Reading a minibinder's interface with a Mor transcription activator domain

A glycine, the only amino acid without a side chain, sits in a helix at the binding site of this target, a Mor transcription activator domain-containing protein. Its partner here is a helical minibinder of 93 residues.

Target sequence: METMIFKTPCQTERETRDLAIYNEYNALIAVEGQSKTLVTEHLMKKYNIHSAGTIYLIRRRVEKKLEAQKGGINGTK

Starting binder: SKARELREMIRELRRLLRKIRRRARRLGRAAAERENRRRLEALAYRIIRRLRRIGEDRLAGQVRAHIENNPGVPAEDLAQALIMAAELAKNKL

Computed backbone of the complex, before any changes:
């Protein structure tokens, strides 16, 4: 991100939730033998999300944001 | 059976995902995206009708919502989201 962007309360809440889902997913699937399906179902219940597809899309959004940050946008100026 | 129908729909989505990727290589991602999105949406609406015929109305609603509520999402990501939703529904049978 090249400039500071002000965020609404709704944007902040969504981004916080999305990041939490991403981090929890990665931590839970790192357990040897863990089922991606069970982790997905767990997160759906925890965050009141009704589709596994939504969990996937949230994870993709966070991944792309993090990739953009690594791609030099967030590097030392 | 519902399981067989869901397996068939998942196979169709995976075949289309391969075509989505191939077209992006041939035409460039931006140029391919409009056609890839169009093809995915056409398949999704056929899947919605099939799901309703076999009594999977909840999954049919999820497929519709994914298509209609995510207009800016790349076709590749949307296809994978539909696959995940269908896989979970299949596992619950």
């Amino acid at each position: 991100m090249e400039t500071m962007i002000f965020k609404t309360p709704c944007q902040t809440e969504r981004e916080t939730r999305d990041l939490a889902i991403y981090n929890e997913y990665n931590a839970l699937i790192a357990v040897e033998g863990q089922s991606k399906t069970l982790v997905t179902e767990h997160l759906m219940k925890k965050y009141n999300i009704h589709s596994a597809g939504t969990i996937y899309l949230i994870r993709r959004r966070v991944e792309k944001k993090l990739e953009a940050q690594k791609g030099g946008i967030n590097g030392t100026k | 059976s519902k399981a067989r129908e869901l397996r068939e729909m998942i196979r169709e989505l995976r075949r289309l995902l391969r075509k989505i990727r191939r077209r992006a290589r041939r035409l460039g991602r931006a140029a391919a995206e409009r056609e890839n999105r169009r093809r995915l949406e056409a398949l999704a609406y056929r899947i919605i009708r099939r799901l309703r015929r076999i009594g999977e109305d909840r999954l049919a609603g999820q497929v519709r919502a994914h298509i209609e509520n995510n207009p800016g999402v790349p076709a590749e990501d949307l296809a994978q989201a539909l696959i995940m939703a269908a896989e979970l529904a299949k596992n619950k049978l």

All structures and effects on binding described here are computed, not measured.

At the start, the binder's third helix sets Gln62 and His66 against the target stretch from His50 to Thr54, which includes that glycine, Gly53. Its fourth helix brings Asp77, Gln80, Ala81, Met84 and Leu88 to the surrounding helical surface. Each design mutates the current lead, the best binder up to that point.

1. What is the net effect on binding when the starting binder receives Q62E? Prediction: a net gain. Gln62, in the third helix, touches target Ser51 and hydrogen-bonds to the backbone of target His50. Glutamate is similar in size but negatively charged, and it keeps only the Ser51 contact. These contacts do not explain the gain. Q62E is carried forward.

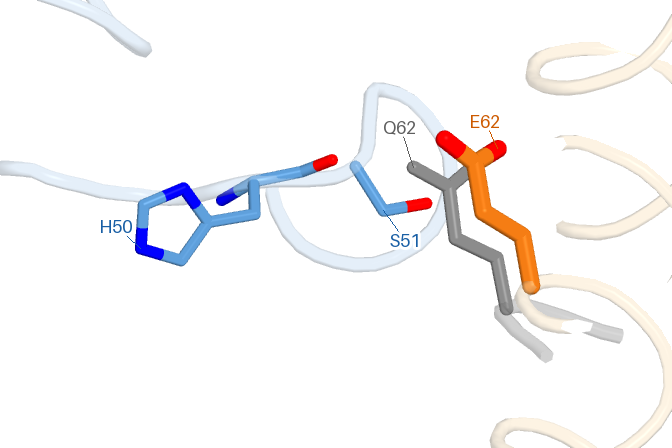
Q62E beside target His50 and Ser51, with the old side chain gray, the new one orange and target residues blue. Each close-up shows one of several predicted models, with close polar atoms joined by dashes; the text counts only contacts that most of the models share.

2. Does D77S raise, lower or preserve binding? Prediction: it lowers it sharply. Asp77, in the fourth helix, lies against target Arg60 and forms salt bridges with Arg60 and Lys64. Serine is shorter and neutral, and the variant cannot be placed reliably on the target. The charge pairing may anchor the binder.

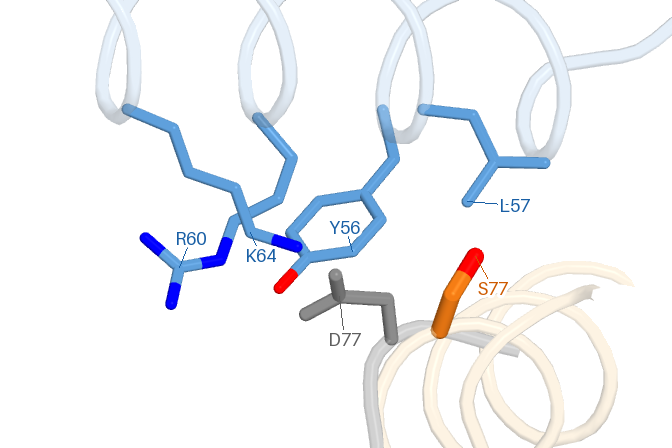
D77S laid onto the earlier design's pose, near target Tyr56, Leu57, Arg60 and Lys64.

3. Does E62R improve complementarity at the interface? Prediction: no, binding is much worse. Arginine trades the glutamate's contact with target Ser51 for contact with His50 and a hydrogen bond to its backbone. Despite that bond, a long, positive side chain seems to suit this spot poorly. Glu62 stays.

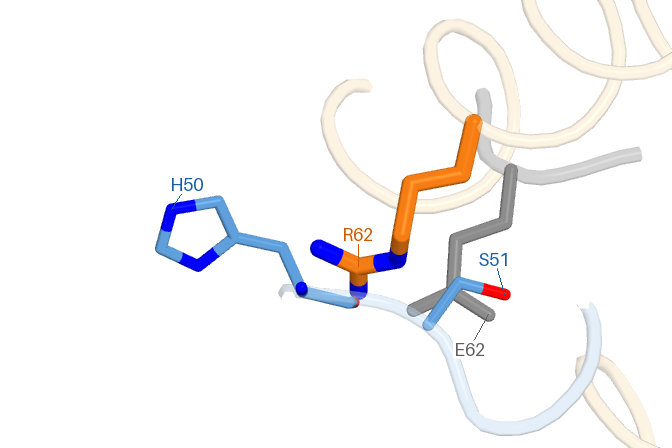
E62R beside target His50 and Ser51.

4. What happens to affinity when D77M is introduced? Prediction: affinity falls steeply. Methionine could in principle lie along the hydrocarbon part of target Arg60, but it cannot replace the aspartate's salt bridges to Arg60 and Lys64. No dependable binding arrangement emerges, which suggests that greasy bulk is no substitute for the charge.

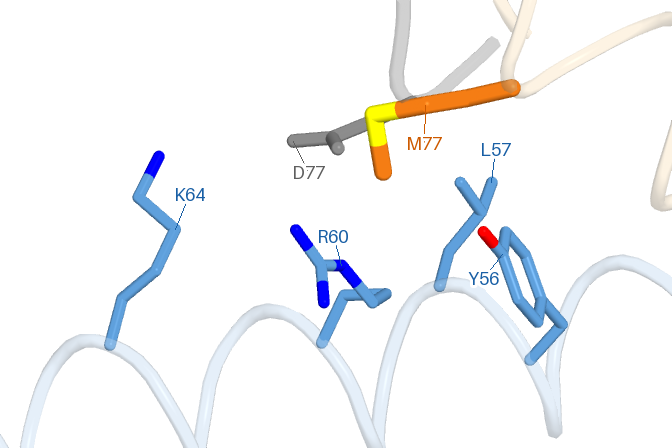
D77M with target Tyr56, Leu57, Arg60 and Lys64.

5. Where does the H66Y variant land relative to the current lead? Prediction: far below it. His66, in the third helix, hydrogen-bonds to target Ser51 and rests against Gly53 and Thr54. With tyrosine, the position of the binder becomes uncertain. The larger ring may not fit so close to the target's backbone.

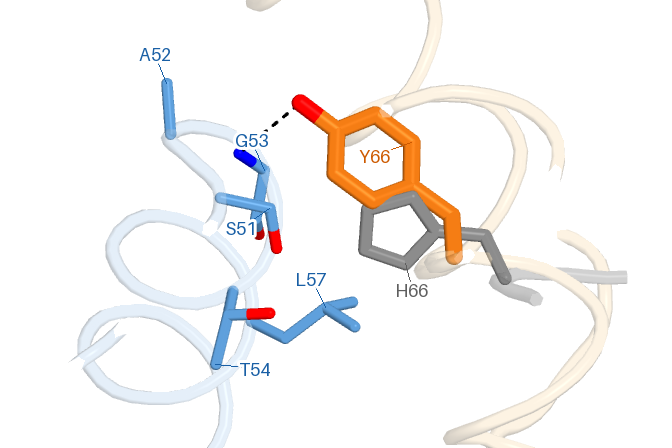
H66Y with target Ser51, Ala52, Gly53, Thr54 and Leu57.

6. What is the net effect of D77G on binding? Prediction: a net loss. Glycine gives up the salt bridges to target Arg60 and Lys64 and may also loosen the fourth helix. The binder is modelled in a different pose, with Gly77 only grazing target Val31 through Gln34. The size of this loss therefore says little about how glycine would fare at the original site.

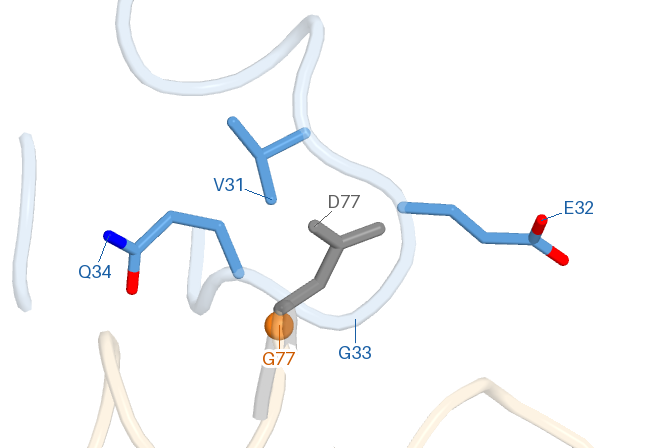
D77G, with the old binder laid onto the variant's pose, near target Val31, Glu32, Gly33 and Gln34.

7. Does A81L raise, lower or preserve binding? Prediction: it lowers it greatly. Ala81, in the fourth helix, nestles against target Gly53 and Leu57, and the leucine variant finds no convincing placement. A glycine lets a neighboring helix come very close, probably leaving room for a methyl group but not for leucine.

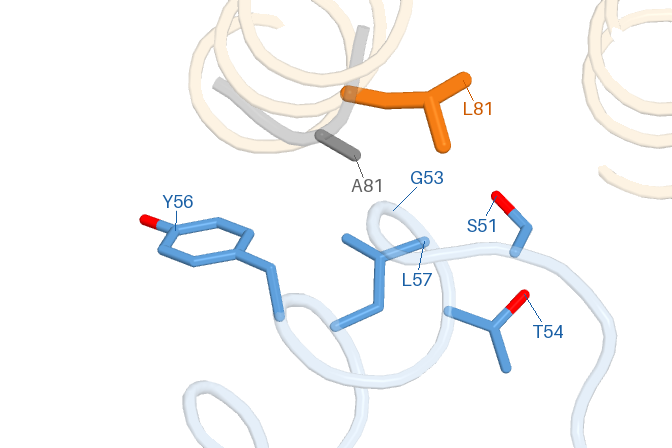
A81L laid onto the earlier design's pose, near target Ser51, Gly53, Thr54, Tyr56 and Leu57.

8. Does N70M improve the fit to the target? Prediction: no, binding worsens. Asn70, in a binder loop, only brushes target Leu57, while methionine makes a fuller hydrophobic contact. Elsewhere, binder His66 loses its Ser51 hydrogen bond and its Thr54 contact, and binder Met84 loses target Ala52. The local gain may come at the cost of shifting neighboring residues.

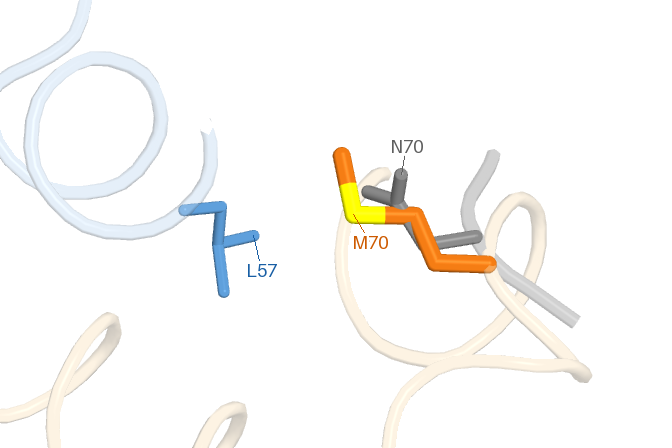
N70M beside target Leu57.

9. What happens to affinity with A60V? Prediction: it holds about steady. Binder position 60 is in the third helix, and neither alanine nor the larger valine keeps in contact with the target, so little change is expected. Ala60 is retained.

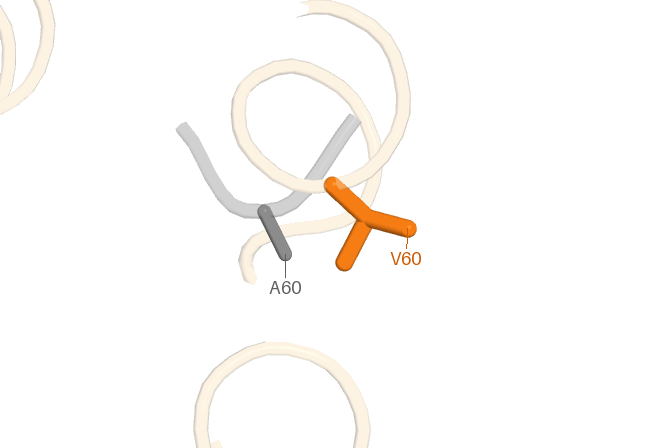
A60V, with no target residue near enough to draw.

10. Where does H66A land relative to the current lead? Prediction: below it. Alanine gives up the histidine's hold on target Ser51, Gly53 and Thr54 and makes no lasting contact of its own. Binder Met84 also parts from target Ala52. A methyl group appears too short to reach the target from here.

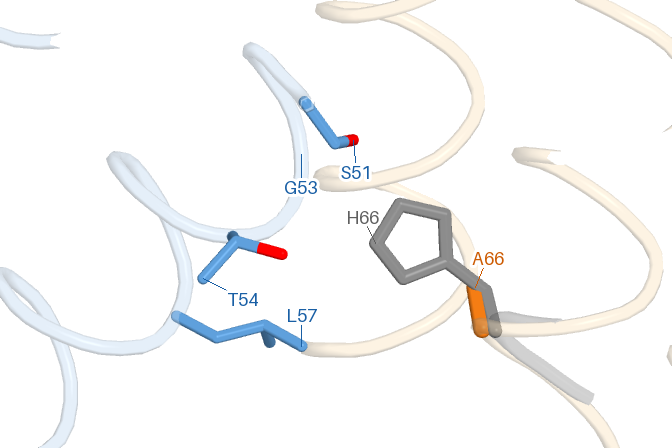
H66A with target Ser51, Gly53, Thr54 and Leu57.

11. What is the net effect of L88I on binding? Prediction: a net loss. Leu88, in the fourth helix, fits against target Glu41, Met44 and Ala52. Isoleucine keeps Ala52 but exchanges the others for Thr37 and Thr40. The two side chains are isomers, so shape probably matters: branching nearer the backbone may keep isoleucine from reaching Met44.

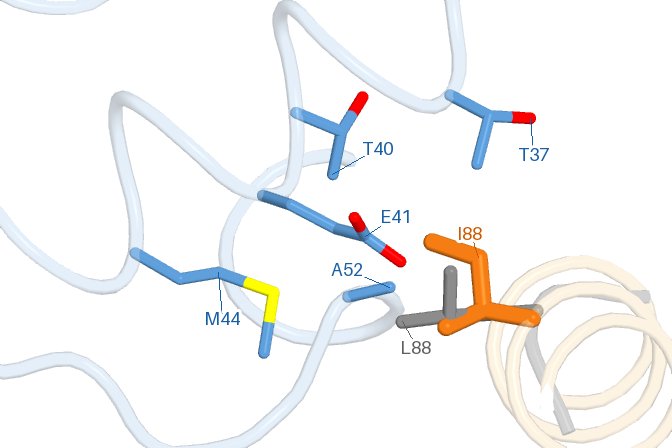
L88I with target Thr37, Thr40, Glu41, Met44 and Ala52.

12. Does N91R raise, lower or preserve binding? Prediction: it roughly preserves it. Asn91, near the end of the fourth helix, just reaches target Thr37. The longer arginine lies against that threonine but forms no salt bridge, and extra contact at the rim seems to add little. Asn91 stays.

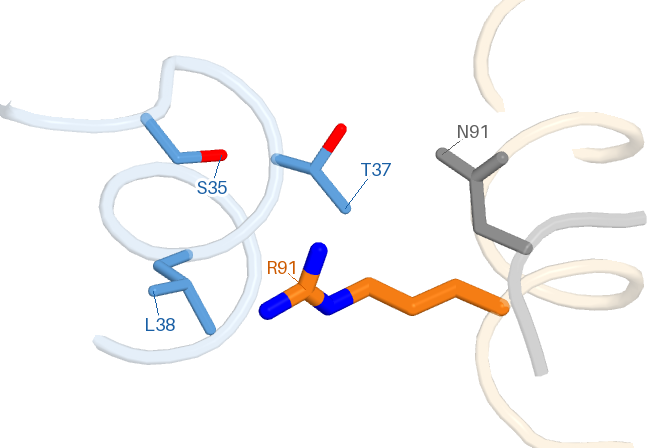
N91R with target Ser35, Thr37 and Leu38.

13. Does H66L improve complementarity at the interface? Prediction: yes, binding improves. Leucine keeps the contact with target Gly53, although the Ser51 hydrogen bond and the Thr54 contact disappear, as does binder Met84's contact with Ala52. Set beside tyrosine and alanine, this suggests that a medium-sized nonpolar group covers the glycine well, with no hydrogen bond required. H66L joins Q62E in the current lead.

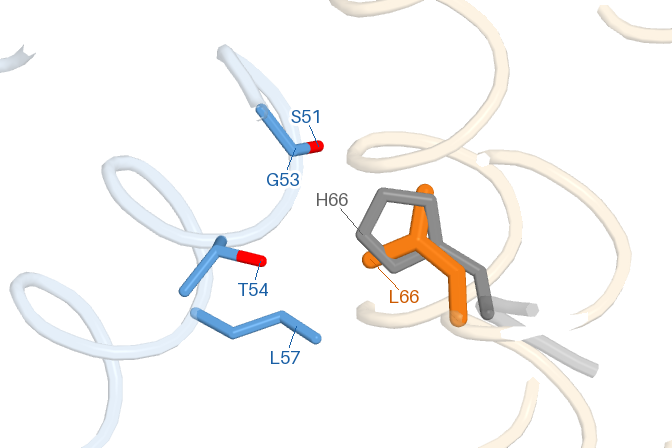
H66L with target Ser51, Gly53, Thr54 and Leu57.

14. What happens to affinity when M84E is introduced? Prediction: affinity rises. In the current lead, Met84 of the fourth helix touches only target Tyr56. Glutamate meets both Tyr56 and Ala52, and binder Asn91 gains a hydrogen bond to target Thr37. Glu84 shows no salt bridge, so the benefit may come from better seating of the helix. M84E is kept.

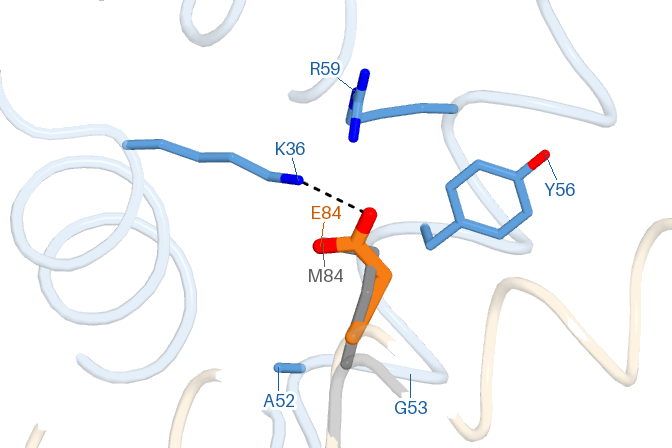
M84E with target Lys36, Ala52, Gly53, Tyr56 and Arg59.

15. Where does D77Q land relative to the current lead? Prediction: below it. Glutamine still leans on target Arg60, but its neutral amide cannot form the salt bridges to Arg60 and Lys64. Every replacement tried here removes the negative charge and does worse, pointing to charge as the aspartate's main contribution.

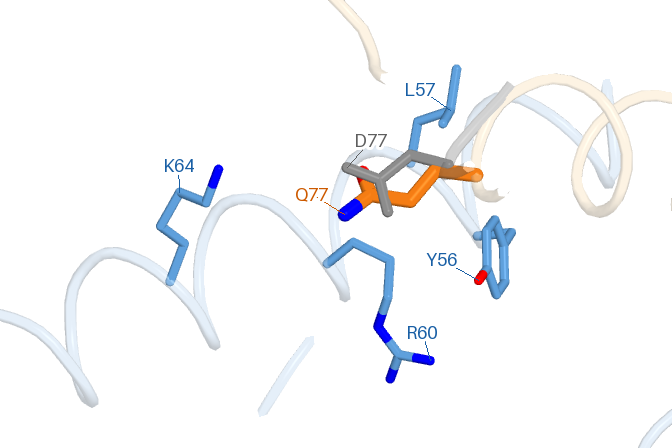
D77Q with target Tyr56, Leu57, Arg60 and Lys64.

16. What is the net effect of E62Q on binding? Prediction: essentially none. In the current lead, Glu62 touches target Ser51 and hydrogen-bonds to it and to the backbone of Ala52. Glutamine keeps the Ser51 contact and bonds to the His50 backbone instead. Glutamate's earlier advantage thus seems to depend on the rest of the binder, which now carries H66L/M84E. Glu62 remains.

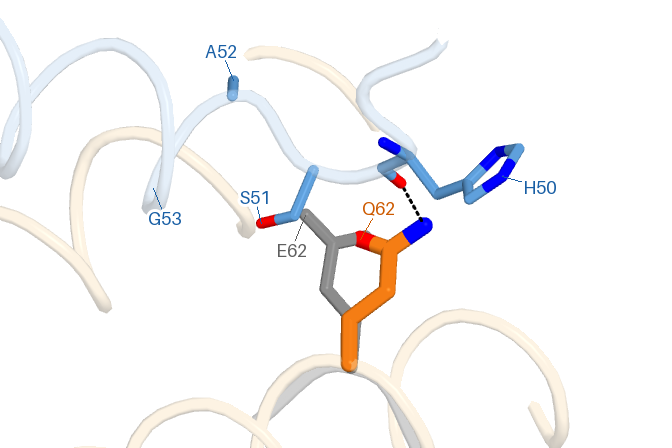
E62Q with target His50, Ser51, Ala52 and Gly53.

17. Does E56M raise, lower or preserve binding? Prediction: it more or less preserves it. Binder position 56 lies in a loop, where neither residue engages the target consistently. Binder Glu62 loses its bond to the Ala52 backbone and binder Lys92 its salt bridge to target Glu41, apparently at little cost. The mutation is not adopted.

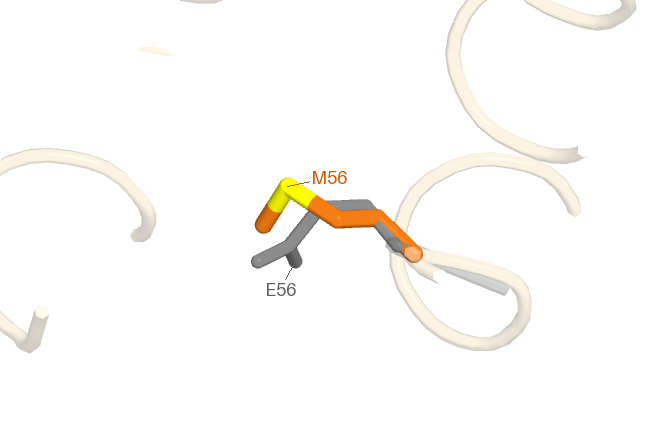
E56M, with no target residue near enough to draw.

The best design overall is Q62E/H66L/M84E. It is predicted to bind far better than the starting binder, and its interface is modelled with confidence.

Final binder: SKARELREMIRELRRLLRKIRRRARRLGRAAAERENRRRLEALAYRIIRRLRRIGEDRLAGEVRALIENNPGVPAEDLAQALIEAAELAKNKL

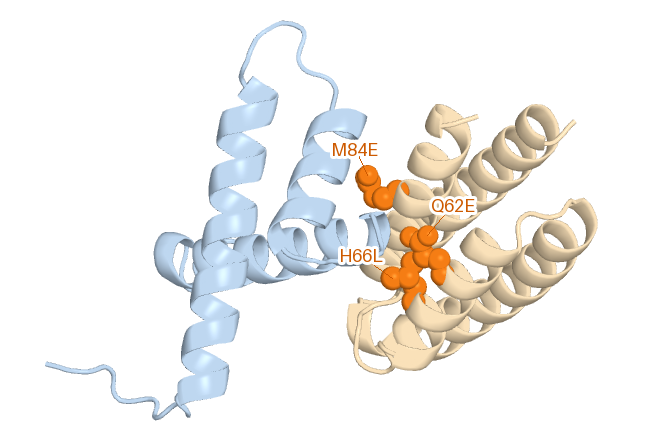
The whole final complex, with the target pale blue, the binder pale orange and side chains that differ from the start as orange spheres.

What does this target want from a binder? The predictions favor a negative charge, supplied by Asp77, facing target Arg60 and Lys64. Around target Gly53 they favor carefully sized nonpolar side chains: a small alanine at binder position 81 and a leucine at 66. Along the fourth helix, they favor Glu84 against target Ala52 and Tyr56, and Leu88 against Thr37, Glu41, Met44 and Ala52. Beside target Ser51, position 62 takes glutamate or, in the final background, glutamine.

Binder Gln80 also contacts target Tyr56, though it is never varied. The rim contacts from Asn91 to target Thr37 and from Lys92 to target Glu41 appear less decisive, and the mutations at binder positions 56 and 60 make little difference. The predictions argue against a neutral residue at 77, leucine's bulk at 81, tyrosine or alanine at 66, arginine at 62, methionine at 70 and isoleucine at 88.